User: My target is a DUF4911 domain-containing protein from Desulfovibrio: MPKAKSPATMPPSLRKRRKPAPALPQPYRSASLLVRIAPENTGLFRFLLEAYDHVAYFTVLEHKTALLRVIFSPHREDETRRALAQMAQSLPLAVEEWP

My starting binder is this nanobody: ELQLVESGGGLVQAGGSLTVSCAASGFTISKDIMGWSRQAPGKERELVAGIKDNGGTYYADTVKGRFTISRDNAKNTLYLQMNSLKPEDTAMYYCARLLSFPPSSGTRAYWGQGTQVTVSG

How does it sit on the target?

Expert: It rests against a largely helical, hydrophobic surface. Binder I33, L47, K52 and Y58 together cover target G43, L44, F47 and A51, and K52 forms a salt bridge with target E50. CDR3 meets target L48, A51, Y52, Q89 and S90.

Numbering is sequential along each chain, not by an antibody scheme, and residues are the binder's unless marked as the target's. No binder here has been made or tested; all structures and binding effects are predictions.

User: Is Y58→N/T107→G bad news for binding?

Expert: No, it is predicted to be good news, so this design becomes the reference, the one that further edits build on. N58 gives up the tyrosine's contact with target L44 but hydrogen-bonds to the backbone of target G43. G107 adds a backbone hydrogen bond to target Q86. Framework L47 and D61 now reach target L91 and E40, perhaps because the smaller residue at 58 lets them settle closer.

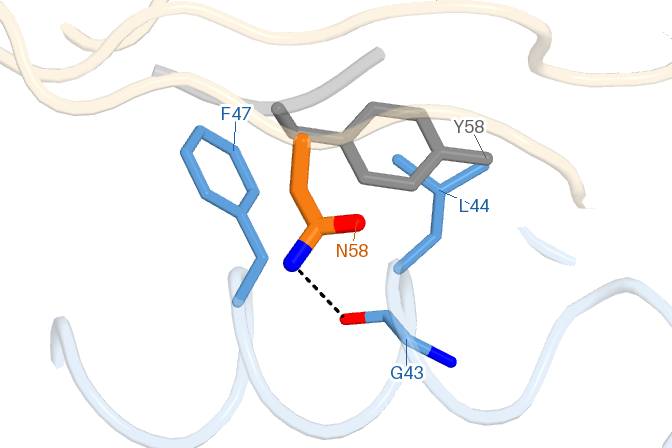
Y58→N beside target G43, L44 and F47, with the old side chain gray, the new one orange and target residues blue. These views use one predicted model apiece and draw its polar contacts as dashes; the discussion ignores those that don't recur across predictions.

User: Is binding stronger or weaker with F101→V/G107→T?

Expert: Much stronger, by prediction, and this is the new reference. F101 only grazes target A51, and V101 has no steady contact. Restoring T107 removes that position's backbone bond to target Q86, but S104 gains one, and P103 now rests against target A51. The loop may sit better, though neither edit can take the credit alone.

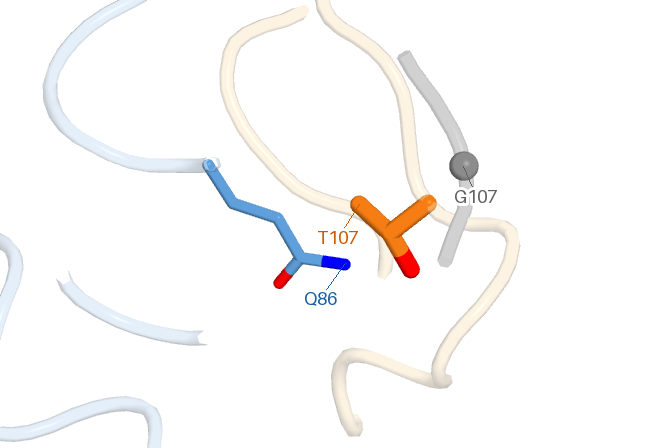
G107→T beside target Q86.

User: Explain what L99→G/T107→G does to binding.

Expert: It impairs predicted binding, so the reference stays. L99 lies against target Y52, which glycine hardly reaches, and K52 loses its salt bridge to target E50. G107 gains a backbone bond to target Q89, apparently too little to compensate.

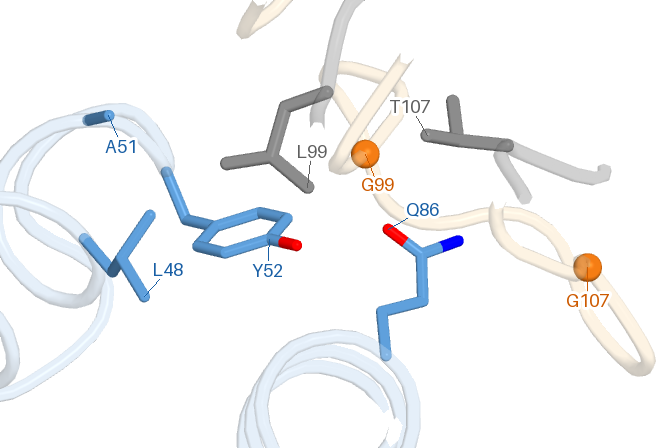
L99→G/T107→G with target L48, A51, Y52 and Q86.

User: Does G56→V/N58→F outperform the reference?

Expert: No, it is predicted to underperform badly. In the reference, G56 brushes target F47, while N58 contacts target G43 and F47. The variant cannot be placed reliably, so crowding by the larger side chains is only a guess.

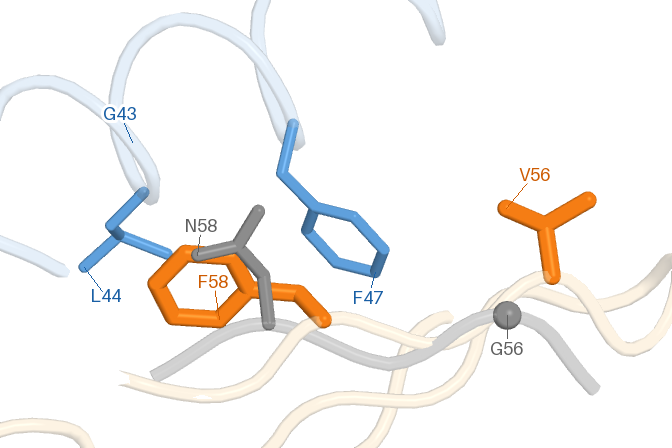
G56→V/N58→F with target G43, L44 and F47.

User: Claim: P103→M/S104→I binds better than the reference. Agree or disagree?

Expert: Disagree; it is expected to bind far worse. M103 keeps the proline's contact with target Y52 but loses target A51, while I104 preserves the backbone bond to target Q86. That small change hardly explains the drop, though losing proline's rigidity could contribute.

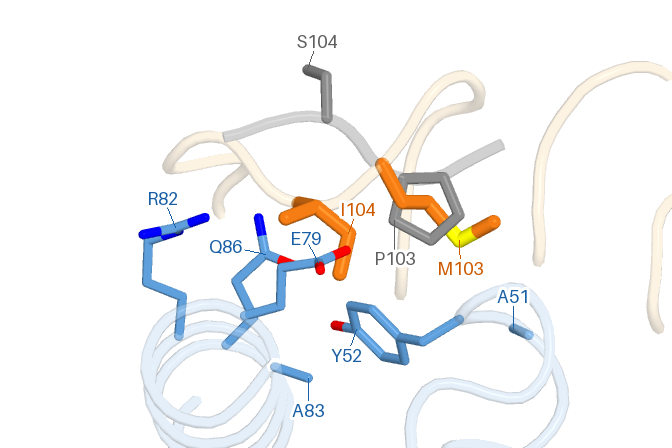
P103→M/S104→I with target residues including A51, Y52 and Q86.

User: Is I51→V/L99→M bad news?

Expert: Yes, very bad news for predicted binding. Position 51 skims target F47 either way, and M99 adds target L48 to the existing contact with target Y52. The contacts do not account for the loss.

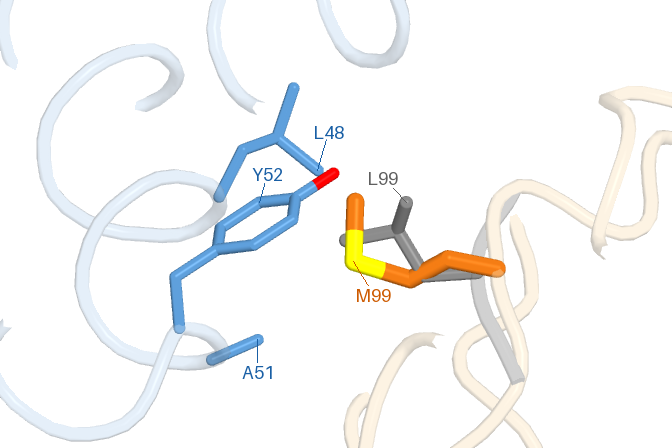
L99→M beside target L48, A51 and Y52.

User: Pick the word for binding with D32→Y/N58→Q: stronger or weaker?

Expert: Stronger, as modelled, and both edits enter the reference. Position 32 has no steady target contact before or after. Glutamine keeps an amide at 58 but is a methylene longer, and it reaches target L44 as well as G43 and F47. That packing plausibly helps, although an indirect effect of Y32 remains possible.

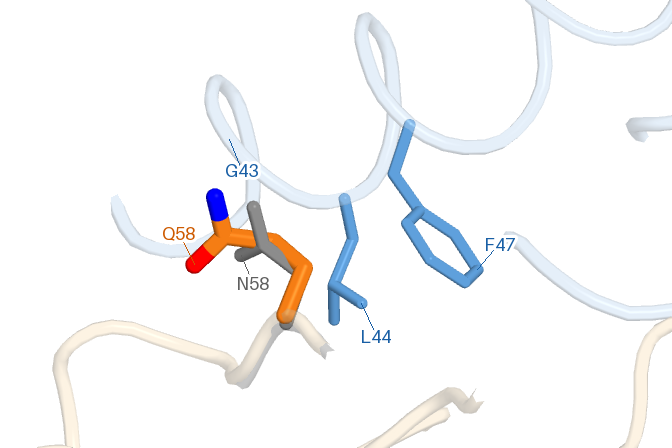
N58→Q beside target G43, L44 and F47.

User: What does Y59→F/L99→D do to binding?

Expert: It severely impairs predicted binding, and no dependable pose emerges. In the reference, Y59 just grazes target L44 and L99 rests on target Y52. Burying a charged aspartate in place of that leucine would probably be costly.

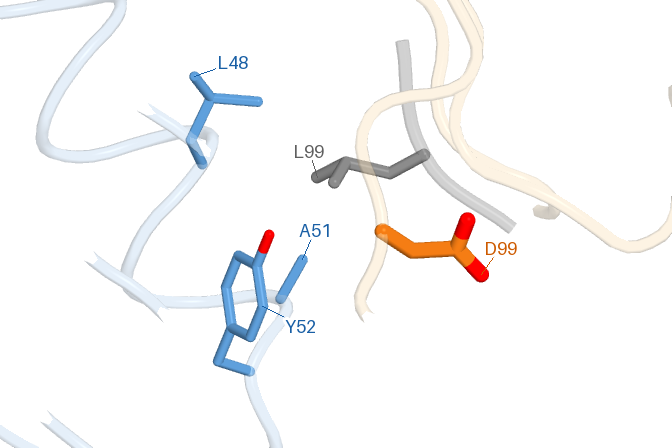
L99→D beside target L48, A51 and Y52.

User: Does K52→T/P103→S beat the reference?

Expert: No, its computed binding falls short. T52 still contacts target F47 but loses the salt bridge to target E50. S103 retains packing against target A51 and Y52 and adds a backbone bond to the former, while S105 loses its bond to target Q86. The missing charge pair is a plausible cause.

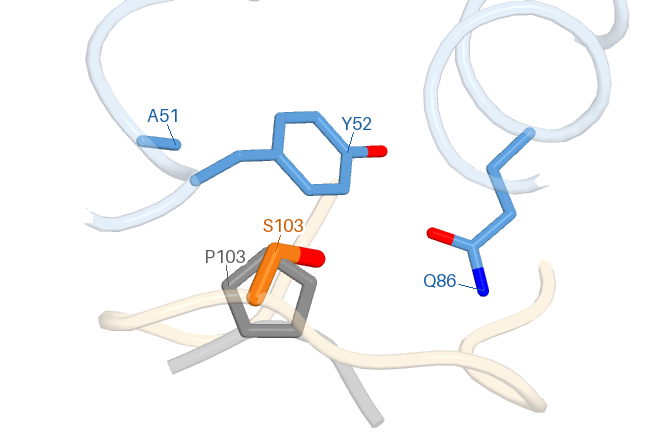
P103→S beside target A51, Y52 and Q86.

User: Claim: K52→F/P103→Y makes a better binder. Agree?

Expert: Disagree; it is predicted to bind far worse, with no trustworthy placement. Phenylalanine cannot replace the lysine's salt bridge to target E50, and tyrosine may not fit where compact proline meets target A51 and Y52.

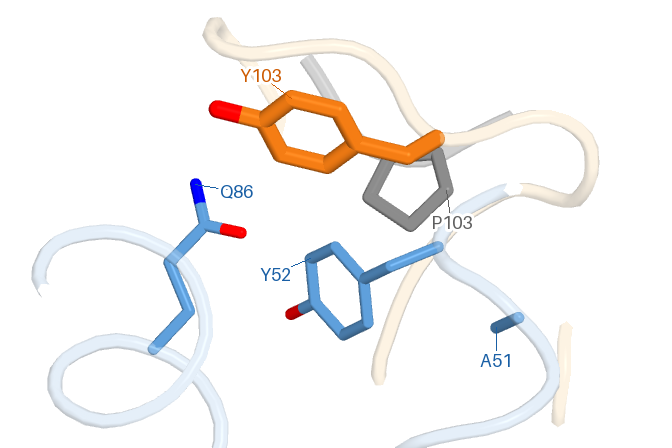
P103→Y laid onto the reference's pose, with target A51, Y52 and Q86.

User: Is Q58→W/A109→L bad for binding?

Expert: Yes, the predicted loss is large. W58 touches the same target residues as glutamine, and L109 keeps the backbone bond to target Q89 while adding packing there. However, L47 loses target L91, and D61 loses its backbone bond to target E40. The bulky ring may hold the framework away.

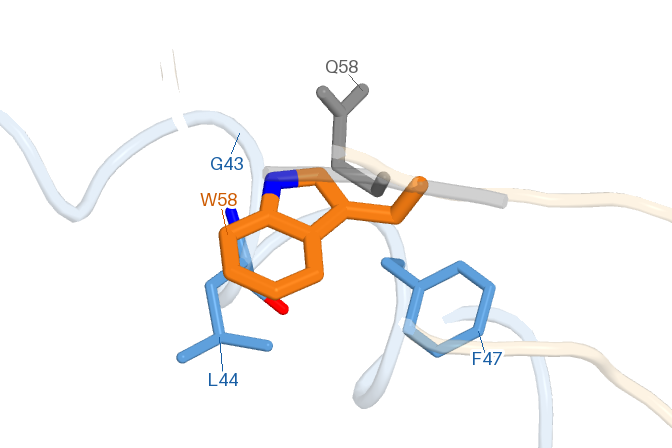
Q58→W beside target G43, L44 and F47.

User: Stronger or weaker with Y59→H/L99→F?

Expert: Weaker, according to the prediction. Position 59 remains at the fringe of target L44. F99 spreads beyond target Y52 to target L48, A51 and Q86. T107 gains a backbone bond to target Q89, but S105 loses its bond to target Q86. More contact need not mean a better fit.

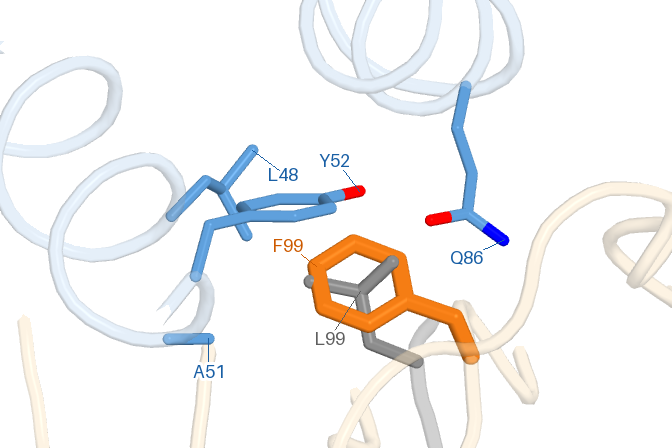
L99→F beside target L48, A51, Y52 and Q86.

User: Explain the effect of Q58→Y/A109→S.

Expert: It sharply impairs modelled binding. Both positions keep their contacts, yet the framework again loses its packing against target L91 and its backbone bond to target E40. The resemblance to the tryptophan design points toward the ring at 58.

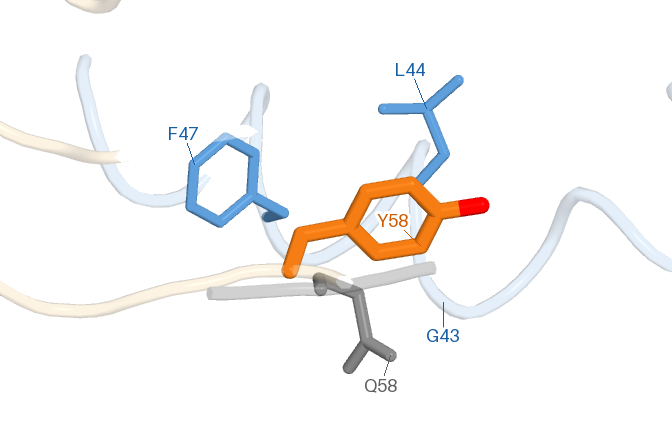
Q58→Y beside target G43, L44 and F47.

User: Does G56→T/R108→Y outperform the reference?

Expert: No, they are predicted to perform about alike, so the reference is kept. Before and after, position 56 only brushes target F47, as 108 does target Q89. Such peripheral sites seem to tolerate these edits.

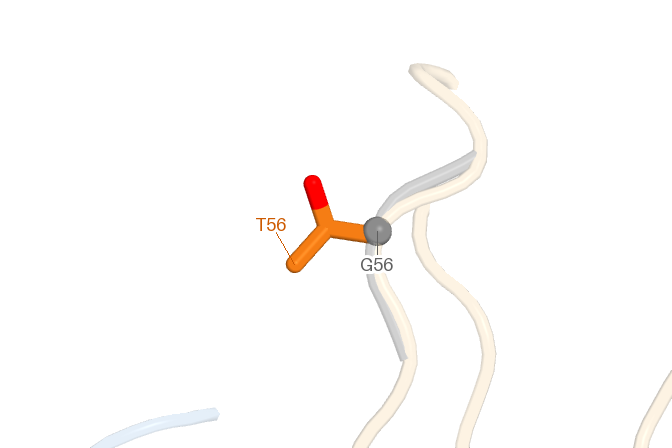
G56→T, with no target residue near enough to be drawn.

User: Claim: Q58→Y/T107→G improves on the reference. Agree or disagree?

Expert: Disagree; predicted binding is far worse. Y58 keeps glutamine's partners, and G107 gives up only faint contacts with target Q86 and Q89. The same framework contacts with target L91 and E40 disappear. Their loss alongside different partner edits strengthens the inference that an aromatic at 58 is unfavorable.

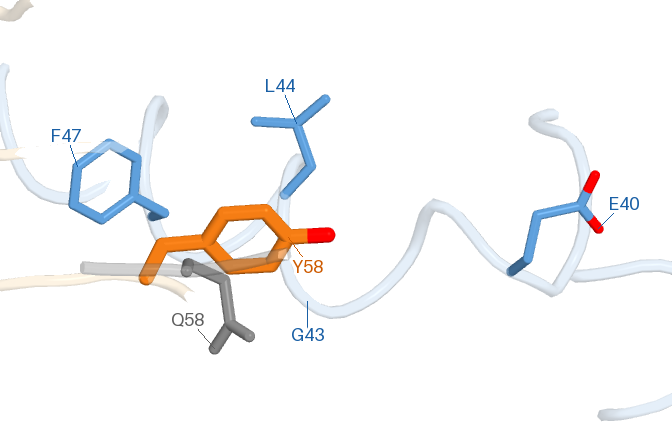
Q58→Y with target E40, G43, L44 and F47.

User: Is G50→Y/P103→G bad news?

Expert: Yes, binding is expected to suffer greatly, and the pose is uncertain. G50 lies at the edge of target L44 and F47, where a tyrosine may lack room. Glycine at 103 removes the ring that meets target A51 and Y52, and may loosen the loop.

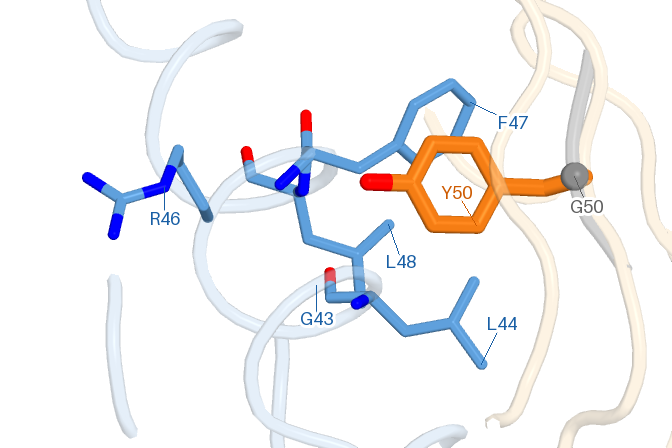
G50→Y laid onto the reference's pose, with target G43, L44, R46, F47 and L48.

User: Which design ranks highest overall?

Expert: The one carrying D32→Y/Y58→Q/F101→V relative to the start: ELQLVESGGGLVQAGGSLTVSCAASGFTISKYIMGWSRQAPGKERELVAGIKDNGGTQYADTVKGRFTISRDNAKNTLYLQMNSLKPEDTAMYYCARLLSVPPSSGTRAYWGQGTQVTVSG

It is predicted to bind far better than the start, with a confidently modelled interface, although E46 sits near the like-charged target E40.

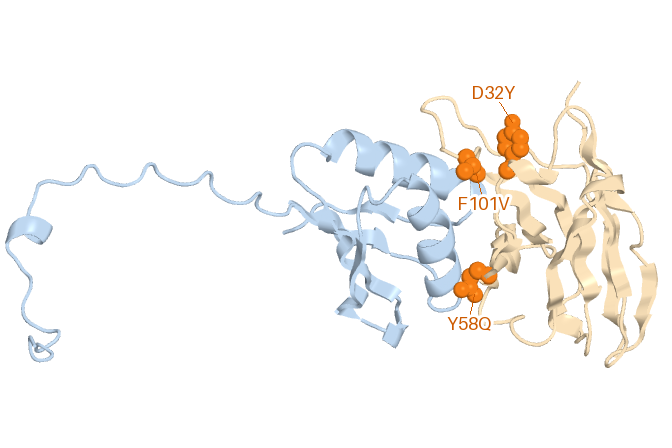
The whole final complex, with the target pale blue, the binder pale orange and side chains that differ from the start as orange spheres.

User: What does this target want from a binder?

Expert: The predictions favor moderately sized side chains over its hydrophobic surface: I33 against target F47, leucine at 99 against target Y52, and proline at 103 against target A51 and Y52. They favor lysine at 52 to pair with target E50, and an amide at 58, with glutamine spanning target G43, L44 and F47. Framework contacts with target E40 and L91, and CDR3 backbone bonds to target Q86 and Q89, appear worth preserving.

They disfavor designs with aromatics at 58, tyrosine at 50, or the tried replacements for K52, L99 and P103. Because the edits come in pairs, each of these single-position preferences remains an inference.